# Antibody variants against a KaiB domain-containing protein

The target is a KaiB domain-containing protein: MNDTTSEDPVPETDPDRDPNHYHLRLYVAGQTTKSLAAMTNLKRFCEEHLAGRYDIEVVDLMKNPQLAAGDQILAIPTLVRRLPSPLKRIIGDLSNTEKVLVGLDIRPRADQP

The starting antibody Fv, numbered sequentially along each chain: VH: QVQLQESGPGLVKPSETLSLTCTVSGFSISGYDWHWVRQAPGKGLEWLGVIDYSGVTVYNTPFTSRLTISVDTSKNQFSLKLSSVTAADTAVYYCARAAPVRDMHWGQGTLVTVSS VL: EIVLTQSPDFQSVTPKEKVTITCRASQSVFFMLHWYQQKPDQSPKLLIKHTDILESGIPSRFSGSGSGTDFTLTINSLEAEDAATYYCQQALELPLTFGQGTKLEIK

Structure prediction before any mutation:
Amino acid sequence: MNDTTSEDPVPETDPDRDPNHYHLRLYVAGQTTKSLAAMTNLKRFCEEHLAGRYDIEVVDLMKNPQLAAGDQILAIPTLVRRLPSPLKRIIGDLSNTEKVLVGLDIRPRADQP
Amino acid sequence: QVQLQESGPGLVKPSETLSLTCTVSGFSISGYDWHWVRQAPGKGLEWLGVIDYSGVTVYNTPFTSRLTISVDTSKNQFSLKLSSVTAADTAVYYCARAAPVRDMHWGQGTLVTVSS
Amino acid sequence: EIVLTQSPDFQSVTPKEKVTITCRASQSVFFMLHWYQQKPDQSPKLLIKHTDILESGIPSRFSGSGSGTDFTLTINSLEAEDAATYYCQQALELPLTFGQGTKLEIK
């Protein structure tokens, strides 16, 4: 068997191949104190560390529980980095900035030493 | 550059099924969430539903019995079927990419008229 | 579902004027609100995401503000090309919902 991986052309216009742009999904369950804290902390974190290079989607599993199956969510709240690949997860209210940076493998922007 | 193009019949008879396809160019359809939105003439925007990257669908409540959204990754396409249409379903139909992002790229839109 | 109510429904404006459009949500959407511009016979175009983040390529005369239930889109010095219908959209929960639209015309 040939164990050489085939080269697939990378689309030049694929924005999801930008290693400096982060696509994040926050899973919450209703309007609890923990969920509100996670949303607040997430926006603050992204503006401080990822300004101009992030997108956030919030999924309320009390409203749409079927959406948990795709990301195998086991605890709430959970932050998922869906892009860049591979998928990363952090559970909790996101209050510890260093844990979030490490857990999501967030890299410094090239133009900010 | 990402491009989304809706295609399908522009005229559908009442009680029949409206069927549209969105062809995605510029990147792979896999790993994203895909939406359908419509706009009746002179009216606002109405969200119809989504199929997420893992194949889970969520439909807007009025459409749950009539709407099916599906993906064909081999053709880099996703589709909408809306059964039992009436004149109230006459609209411009848009496909859109919105996952995992809020940066929605909208298709050009295609007018579908439901008339005898 | 979350209902979004825009004000005004229609506004006739003179170029170079400041224009303010409001969007009120029936329940809190936190920062999860977007603004779109739609010109006649065109698809909606994202202007502002998450209340106040200007989309790449959008002129700086556009800005957004608000939180919770009350949000504002501002055009600081209206250009003729800004004649369009503007929609707010909440992105907190499914079903996604839009405001009814605000049509701006040039006087």

All structures and outcomes described here are computed predictions that have not been verified by measurement.

## Trial 1: heavy S54D

Predicted affinity after heavy S54D falls below that of the starting design, which remains the reference. Heavy Ser54, in CDR-H2, only grazes target Gly70, and with aspartate the antibody has no reliable placement. A negative charge near target Asp71 may be unwelcome, but there are no dependable new contacts to confirm this.

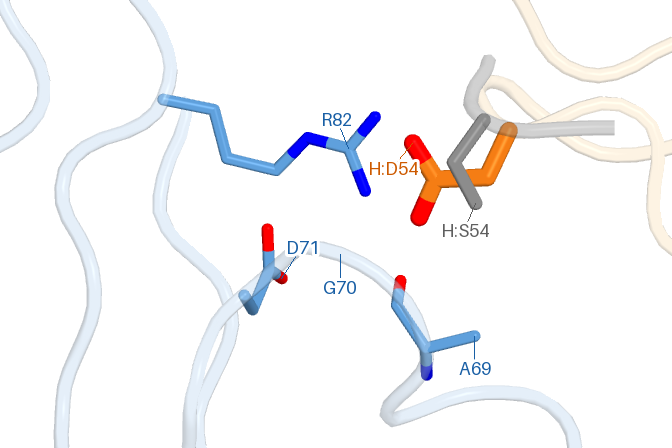
Heavy S54D with target Ala69, Gly70, Asp71 and Arg82, showing the old side chain in gray, the new one in orange and target residues in blue. Throughout, dashed lines are the polar contacts of just the one model drawn; a bond that most other predictions lack is treated as absent in the text.

## Trial 2: light L92W

With light L92W, the modelled complex stays about as stable as before. Light Leu92, in CDR-L3, rests against Val58 on a target strand. Tryptophan keeps that contact and also reaches Met39 on a target helix. The site evidently has room for a larger hydrophobic group, but filling it brings no clear benefit, so leucine stays.

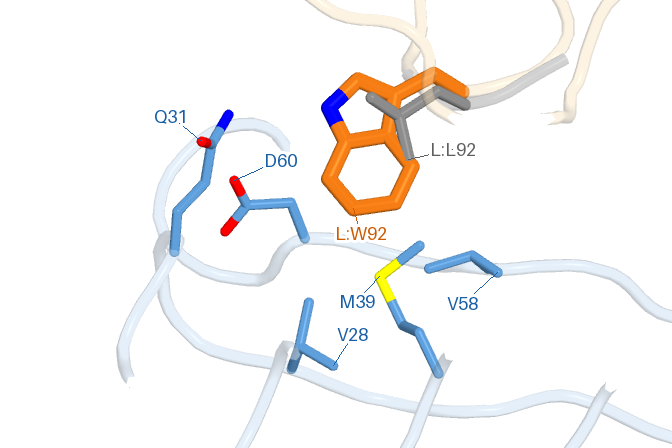
Light L92W with target Val28, Gln31, Met39, Val58 and Asp60.

## Trial 3: heavy V56I

Under heavy V56I, predicted binding is improved. In CDR-H2, heavy Val56 lies against Gln66 on a target helix, while isoleucine covers both Gln66 and Leu67. The extra carbon probably extends the hydrophobic fit while preserving the branched shape of valine. This variant becomes the reference.

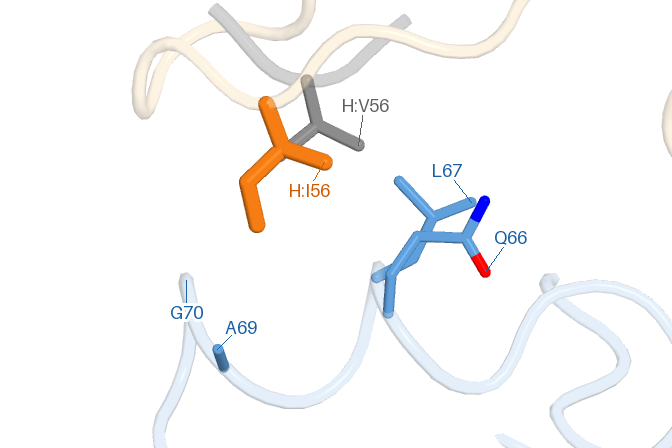
Heavy V56I with target Gln66, Leu67, Ala69 and Gly70.

## Trial 4: heavy M104L

Heavy M104L weakens predicted binding. Heavy Met104, in CDR-H3, has no lasting contact with the target, yet leucine leaves the binding arrangement uncertain. Contacts do not explain this result, although methionine may support the loop from within the antibody. The mutation is dropped.

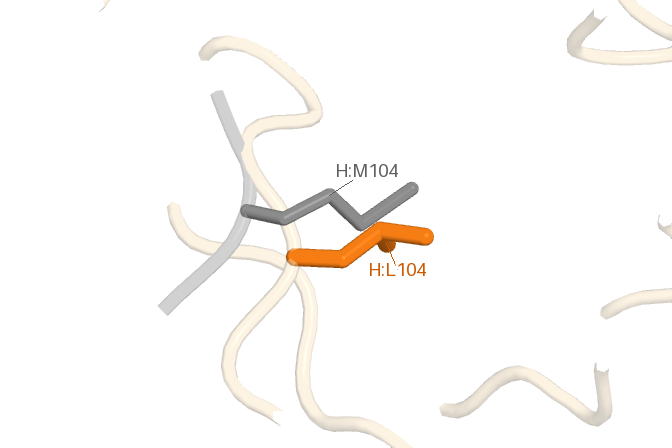
Heavy M104L, with no target residue near enough to be drawn.

## Trial 5: heavy P100A

Computed affinity after heavy P100A stands far below that of the reference. Heavy Pro100, in CDR-H3, sits against His23 on a target strand, whereas the alanine variant cannot be placed with confidence. Proline supplies both a nonpolar ring and a restrained backbone, and losing either could account for the decline. Proline is retained.

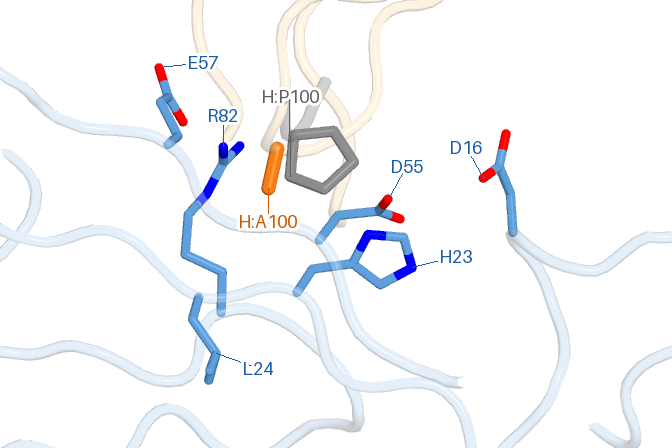
Heavy P100A with target Asp16, His23, Leu24, Asp55, Glu57 and Arg82.

## Trial 6: heavy Y32R

Owing to heavy Y32R, the complex is predicted to weaken greatly. In the reference, heavy Tyr32 of CDR-H1 leans on target Leu83. With arginine, no well-defined complex emerges. Despite the nearby target Asp14 and Asp16, a flexible cation seems a poor substitute for the aromatic ring, perhaps partly because target Arg82 is also close. Tyrosine stays.

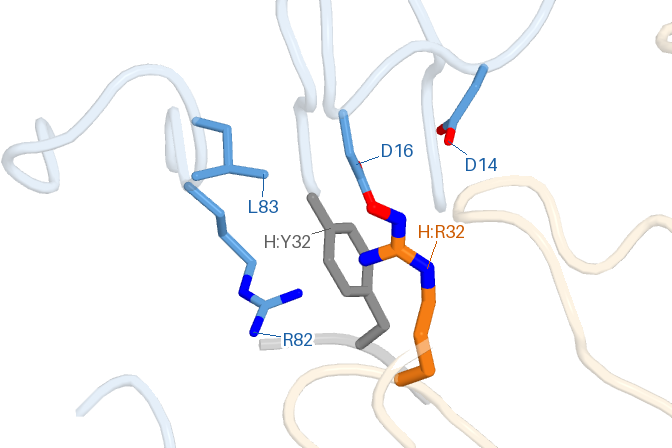
Heavy Y32R with target Asp14, Asp16, Arg82 and Leu83.

## Trial 7: light L94Y

Modelled binding under light L94Y is severely impaired. Light Leu94, in CDR-L3, nestles against Asn64 in a target loop and also hydrogen-bonds to it through the backbone. Tyrosine leaves the antibody's position unresolved, possibly because its broad, rigid ring does not fit this space. The reference is unchanged.

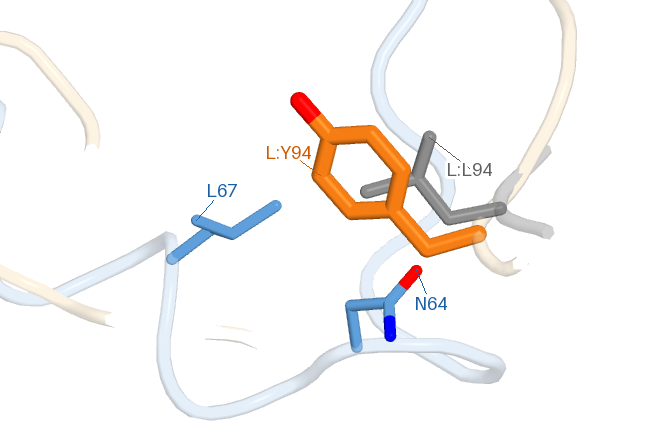
Light L94Y with target Asn64 and Leu67.

## Trial 8: light L94K

Light L94K greatly strengthens predicted binding. Where leucine meets target Asn64, lysine forms a salt bridge with target Glu57 and lies along Leu67. Unlike leucine or tyrosine, it offers a slender, flexible stem with a positive tip, which plausibly suits a nonpolar surface beside an acid.

Elsewhere, heavy Tyr53 gains contact with target Gly70 and a hydrogen bond to the backbone of Asp71. Heavy Arg102 reaches target His21, while heavy Val58 loses target Gln66. The reference now carries heavy V56I and light L94K.

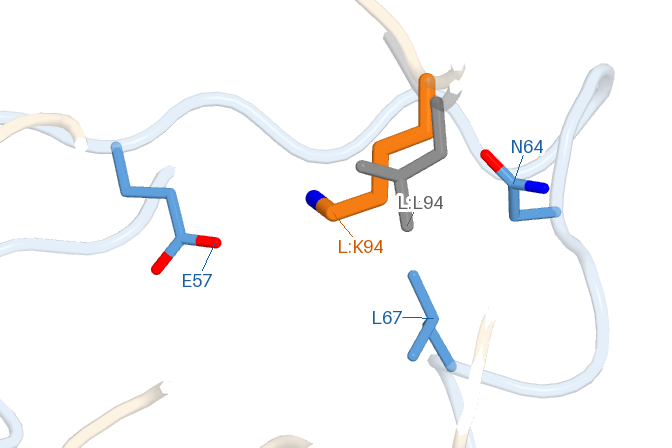
Light L94K with target Glu57, Asn64 and Leu67.

## Trial 9: heavy S28P

Expected affinity after heavy S28P is about level with that of the reference. Heavy Ser28, in CDR-H1, makes no persistent target contact, and proline only brushes target Arg17. This edge of the interface appears to tolerate a stiffer backbone without profiting from it, and serine is kept.

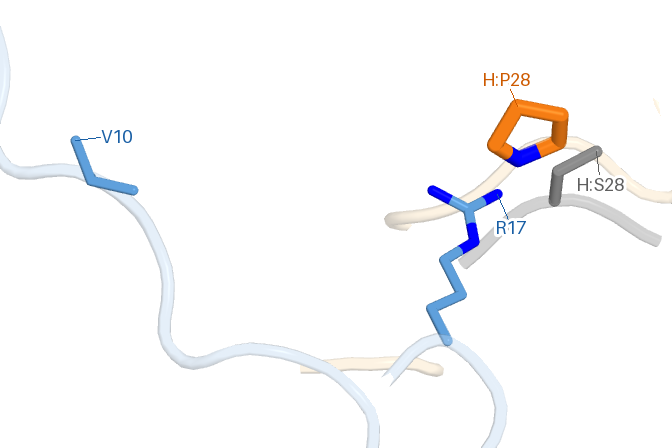
Heavy S28P with target Val10 and Arg17.

## Trial 10: heavy V58Y

With heavy V58Y, the modelled complex weakens sharply. Heavy Val58, in CDR-H2, presses against target Leu67, but tyrosine finds no stable partner. The antibody shifts, separating heavy Phe27 from target Asp14, heavy Gly31 from target Arg82, and heavy Asp33 from target Arg25. The ring probably cannot reproduce the snug fit of valine, which is retained.

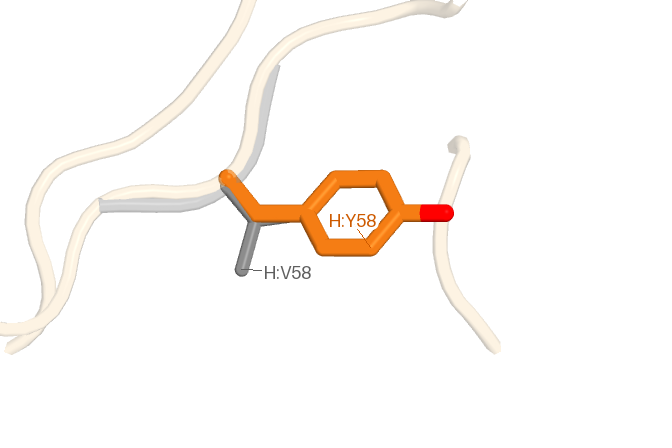
Heavy V58Y, with the old binder overlaid on the new pose and no target residue near enough to be drawn.

## Trial 11: light D52W

Under light D52W, predicted binding is greatly impaired. Light Asp52, in CDR-L2, forms a salt bridge with Lys43 on a target helix. Tryptophan still touches that lysine but cannot balance its charge, and the distant heavy Tyr53 loses contacts with target Gly70 and Asp71. Added surface seems not to compensate for the ion pair, so aspartate stays.

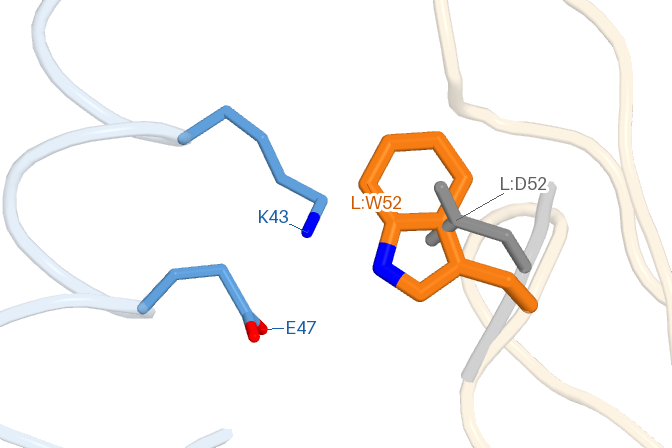
Light D52W with target Lys43 and Glu47.

## Trial 12: light M32E

Light M32E leaves computed binding essentially unchanged. Light Met32, in CDR-L1, spans target strand residues Ile56, Glu57 and Val58, of which glutamate keeps only Val58. Light Phe31 also loses target Ile56, light Leu92 loses target Val58, and heavy Arg102 loses target His21. New backbone hydrogen bonds, linking light Ser28 to target Gln31 and light Lys94 to target Asn64, may offset these losses. The mutation is not adopted.

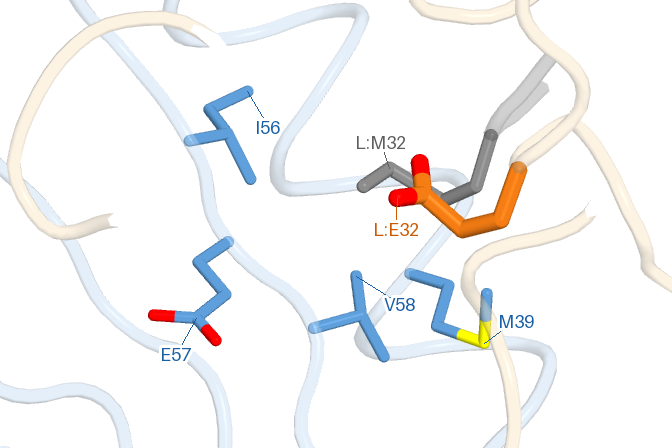
Light M32E with target Met39, Ile56, Glu57 and Val58.

## Trial 13: heavy S54D

Predicted affinity after heavy S54D, now alongside heavy V56I and light L94K, stands below that of the reference. Serine's faint contact with target Gly70 gives way to a salt bridge with target Arg82. However, the antibody moves, breaking the backbone hydrogen bond between heavy Gly31 and that arginine, and the salt bridge between heavy Asp33 and target Arg25. The new ion pair apparently fails to repay the rearrangement, and serine remains.

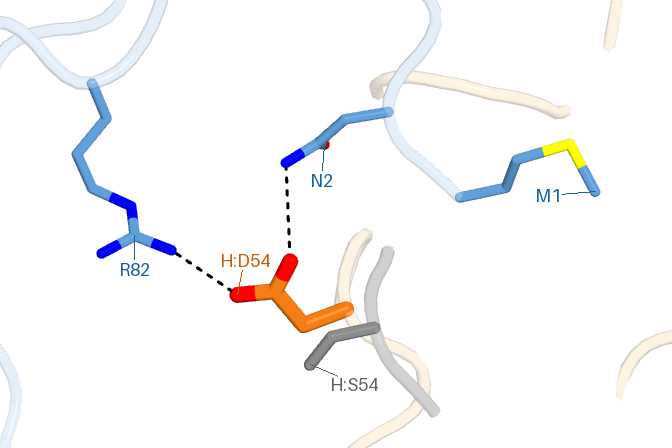
Heavy S54D with target Met1, Asn2 and Arg82, the old binder overlaid on the new pose.

## Trial 14: heavy V58N

Owing to heavy V58N, the complex is expected to weaken greatly. Asparagine loses valine's contact with target Leu67 without securing another, and the antibody binds in a different arrangement. Since this small polar residue fares badly, as bulky tyrosine does, the position seems to need both compactness and hydrophobicity. Valine stays.

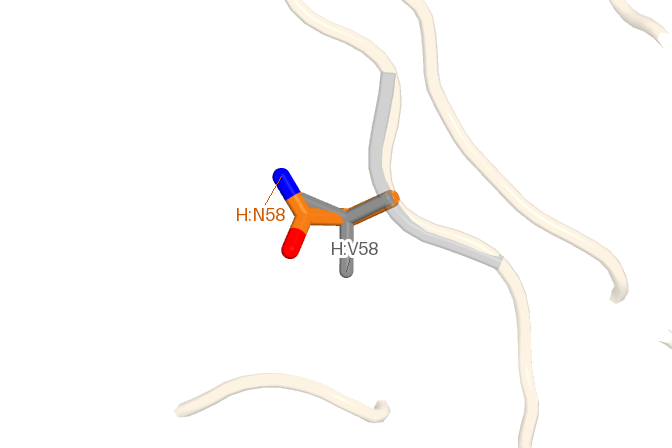
Heavy V58N, with the old binder overlaid on the new pose and no target residue near enough to be drawn.

## Trial 15: heavy S30T

Modelled binding under heavy S30T is roughly preserved. At this CDR-H1 position, serine and threonine both merely skim target Arg17, so the added methyl group probably has little to engage. Heavy Tyr53 loses its packing against target Asp71 at no evident cost. The reference keeps serine.

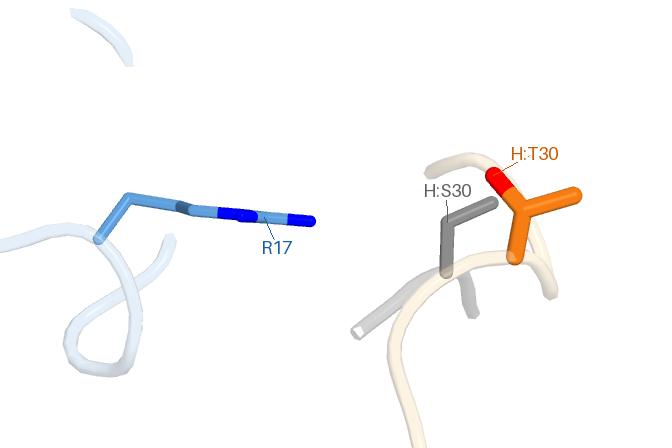
Heavy S30T with target Arg17.

## Trial 16: heavy V101Q

Heavy V101Q severely weakens predicted binding. Heavy Val101, in CDR-H3, has only glancing contact with target Asp16 and Asp55, as glutamine does with target Tyr54. The antibody is displaced, and heavy Gly31 and Asp33 lose their bonds to target Arg82 and Arg25, respectively. Local contacts explain little, but a compact branched residue may help seat the loop. The mutation is dropped.

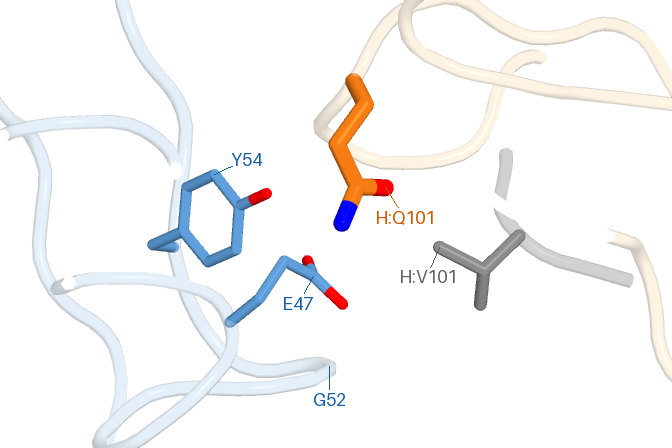
Heavy V101Q with target Glu47, Gly52 and Tyr54, the old binder overlaid on the new pose.

## Trial 17: light M32F

Computed affinity after light M32F lies below that of the reference. Phenylalanine keeps methionine's contacts with target Ile56 and Val58 but exchanges Glu57 for Met39. Across the interface, heavy Tyr53 loses its packing against target Gly70 and its hydrogen bonds to the backbone of Gly70 and Asp71. The rigid ring may subtly alter how the antibody sits. Methionine is retained.

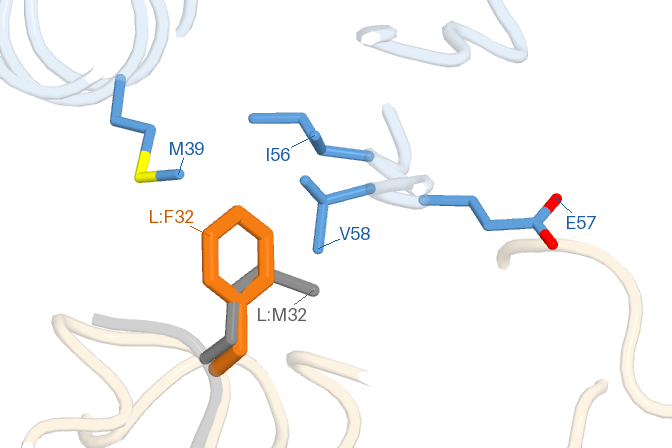
Light M32F with target Met39, Ile56, Glu57 and Val58.

## Trial 18: heavy D33N

With heavy D33N, the complex is predicted to strengthen. Heavy Asp33, in CDR-H1, forms a salt bridge with target Arg25 but also sits near the negative charge of target Glu57. Asparagine, similar in shape but neutral, hydrogen-bonds to Glu57, while heavy Asp52 takes over the pairing with Arg25. The likely benefit is relief of repulsion without leaving the arginine unpaired.

Heavy Ser54 and Ile56 also gain packing against target Gly70 and Ala69, respectively, although heavy Tyr53 gives up its contacts with target Gly70 and the Asp71 backbone. This variant becomes the reference.

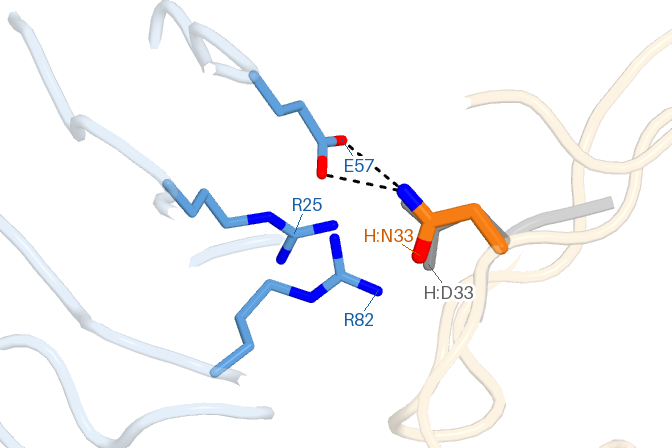
Heavy D33N with target Arg25, Glu57 and Arg82.

## Heavy D33N, heavy V56I and light L94K together

The best design of the series carries these mutations and is predicted to bind far better than the start: VH: QVQLQESGPGLVKPSETLSLTCTVSGFSISGYNWHWVRQAPGKGLEWLGVIDYSGITVYNTPFTSRLTISVDTSKNQFSLKLSSVTAADTAVYYCARAAPVRDMHWGQGTLVTVSS VL: EIVLTQSPDFQSVTPKEKVTITCRASQSVFFMLHWYQQKPDQSPKLLIKHTDILESGIPSRFSGSGSGTDFTLTINSLEAEDAATYYCQQALEKPLTFGQGTKLEIK

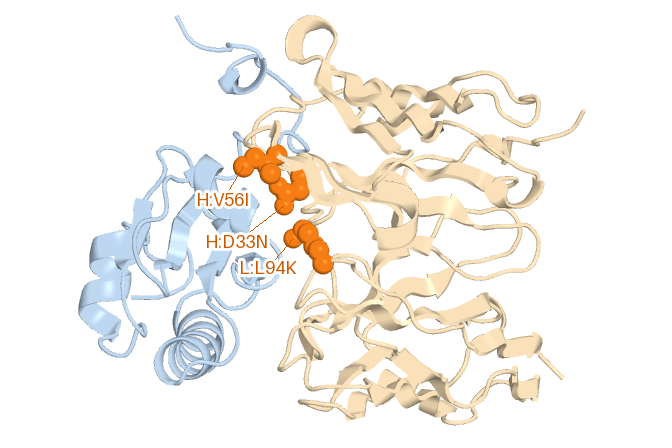
The whole final complex, with the target in pale blue, the binder in pale orange and side chains that differ from the start as orange spheres.

## What this target wants from a binder

The predictions favor complementing target Glu57, with a flexible cation at light 94 and a neutral hydrogen-bond donor at heavy 33. Other ion pairs join heavy Asp52 to target Arg25, heavy Arg102 to target Asp18, light Asp52 to target Lys43, light Lys49 to target Asp55, and light Glu93 to target Lys63.

Around target Leu67, they favor branched hydrophobic residues: isoleucine at heavy 56 and valine at heavy 58. They also favor keeping heavy Tyr32 against target Leu83, and the compact heavy Pro100 and Val101 near target His23. Light 32 accepts a flexible methionine or glutamate beside target Val58. Light Phe30 and Phe31 cover the target helix around Met39, and heavy Tyr53 engages target Asp71 and Arg82, though no trial varies these aromatic residues.

The predictions argue against aromatic rings at heavy 58 and at light 32, 52 and 94, and against polar amides at heavy 58 and 101. In the heavy chain they also disfavor aspartate at 54, arginine at 32, alanine at 100 and leucine at 104. A new contact, even a salt bridge, is worth having only if the rest of the modelled interface can accommodate it.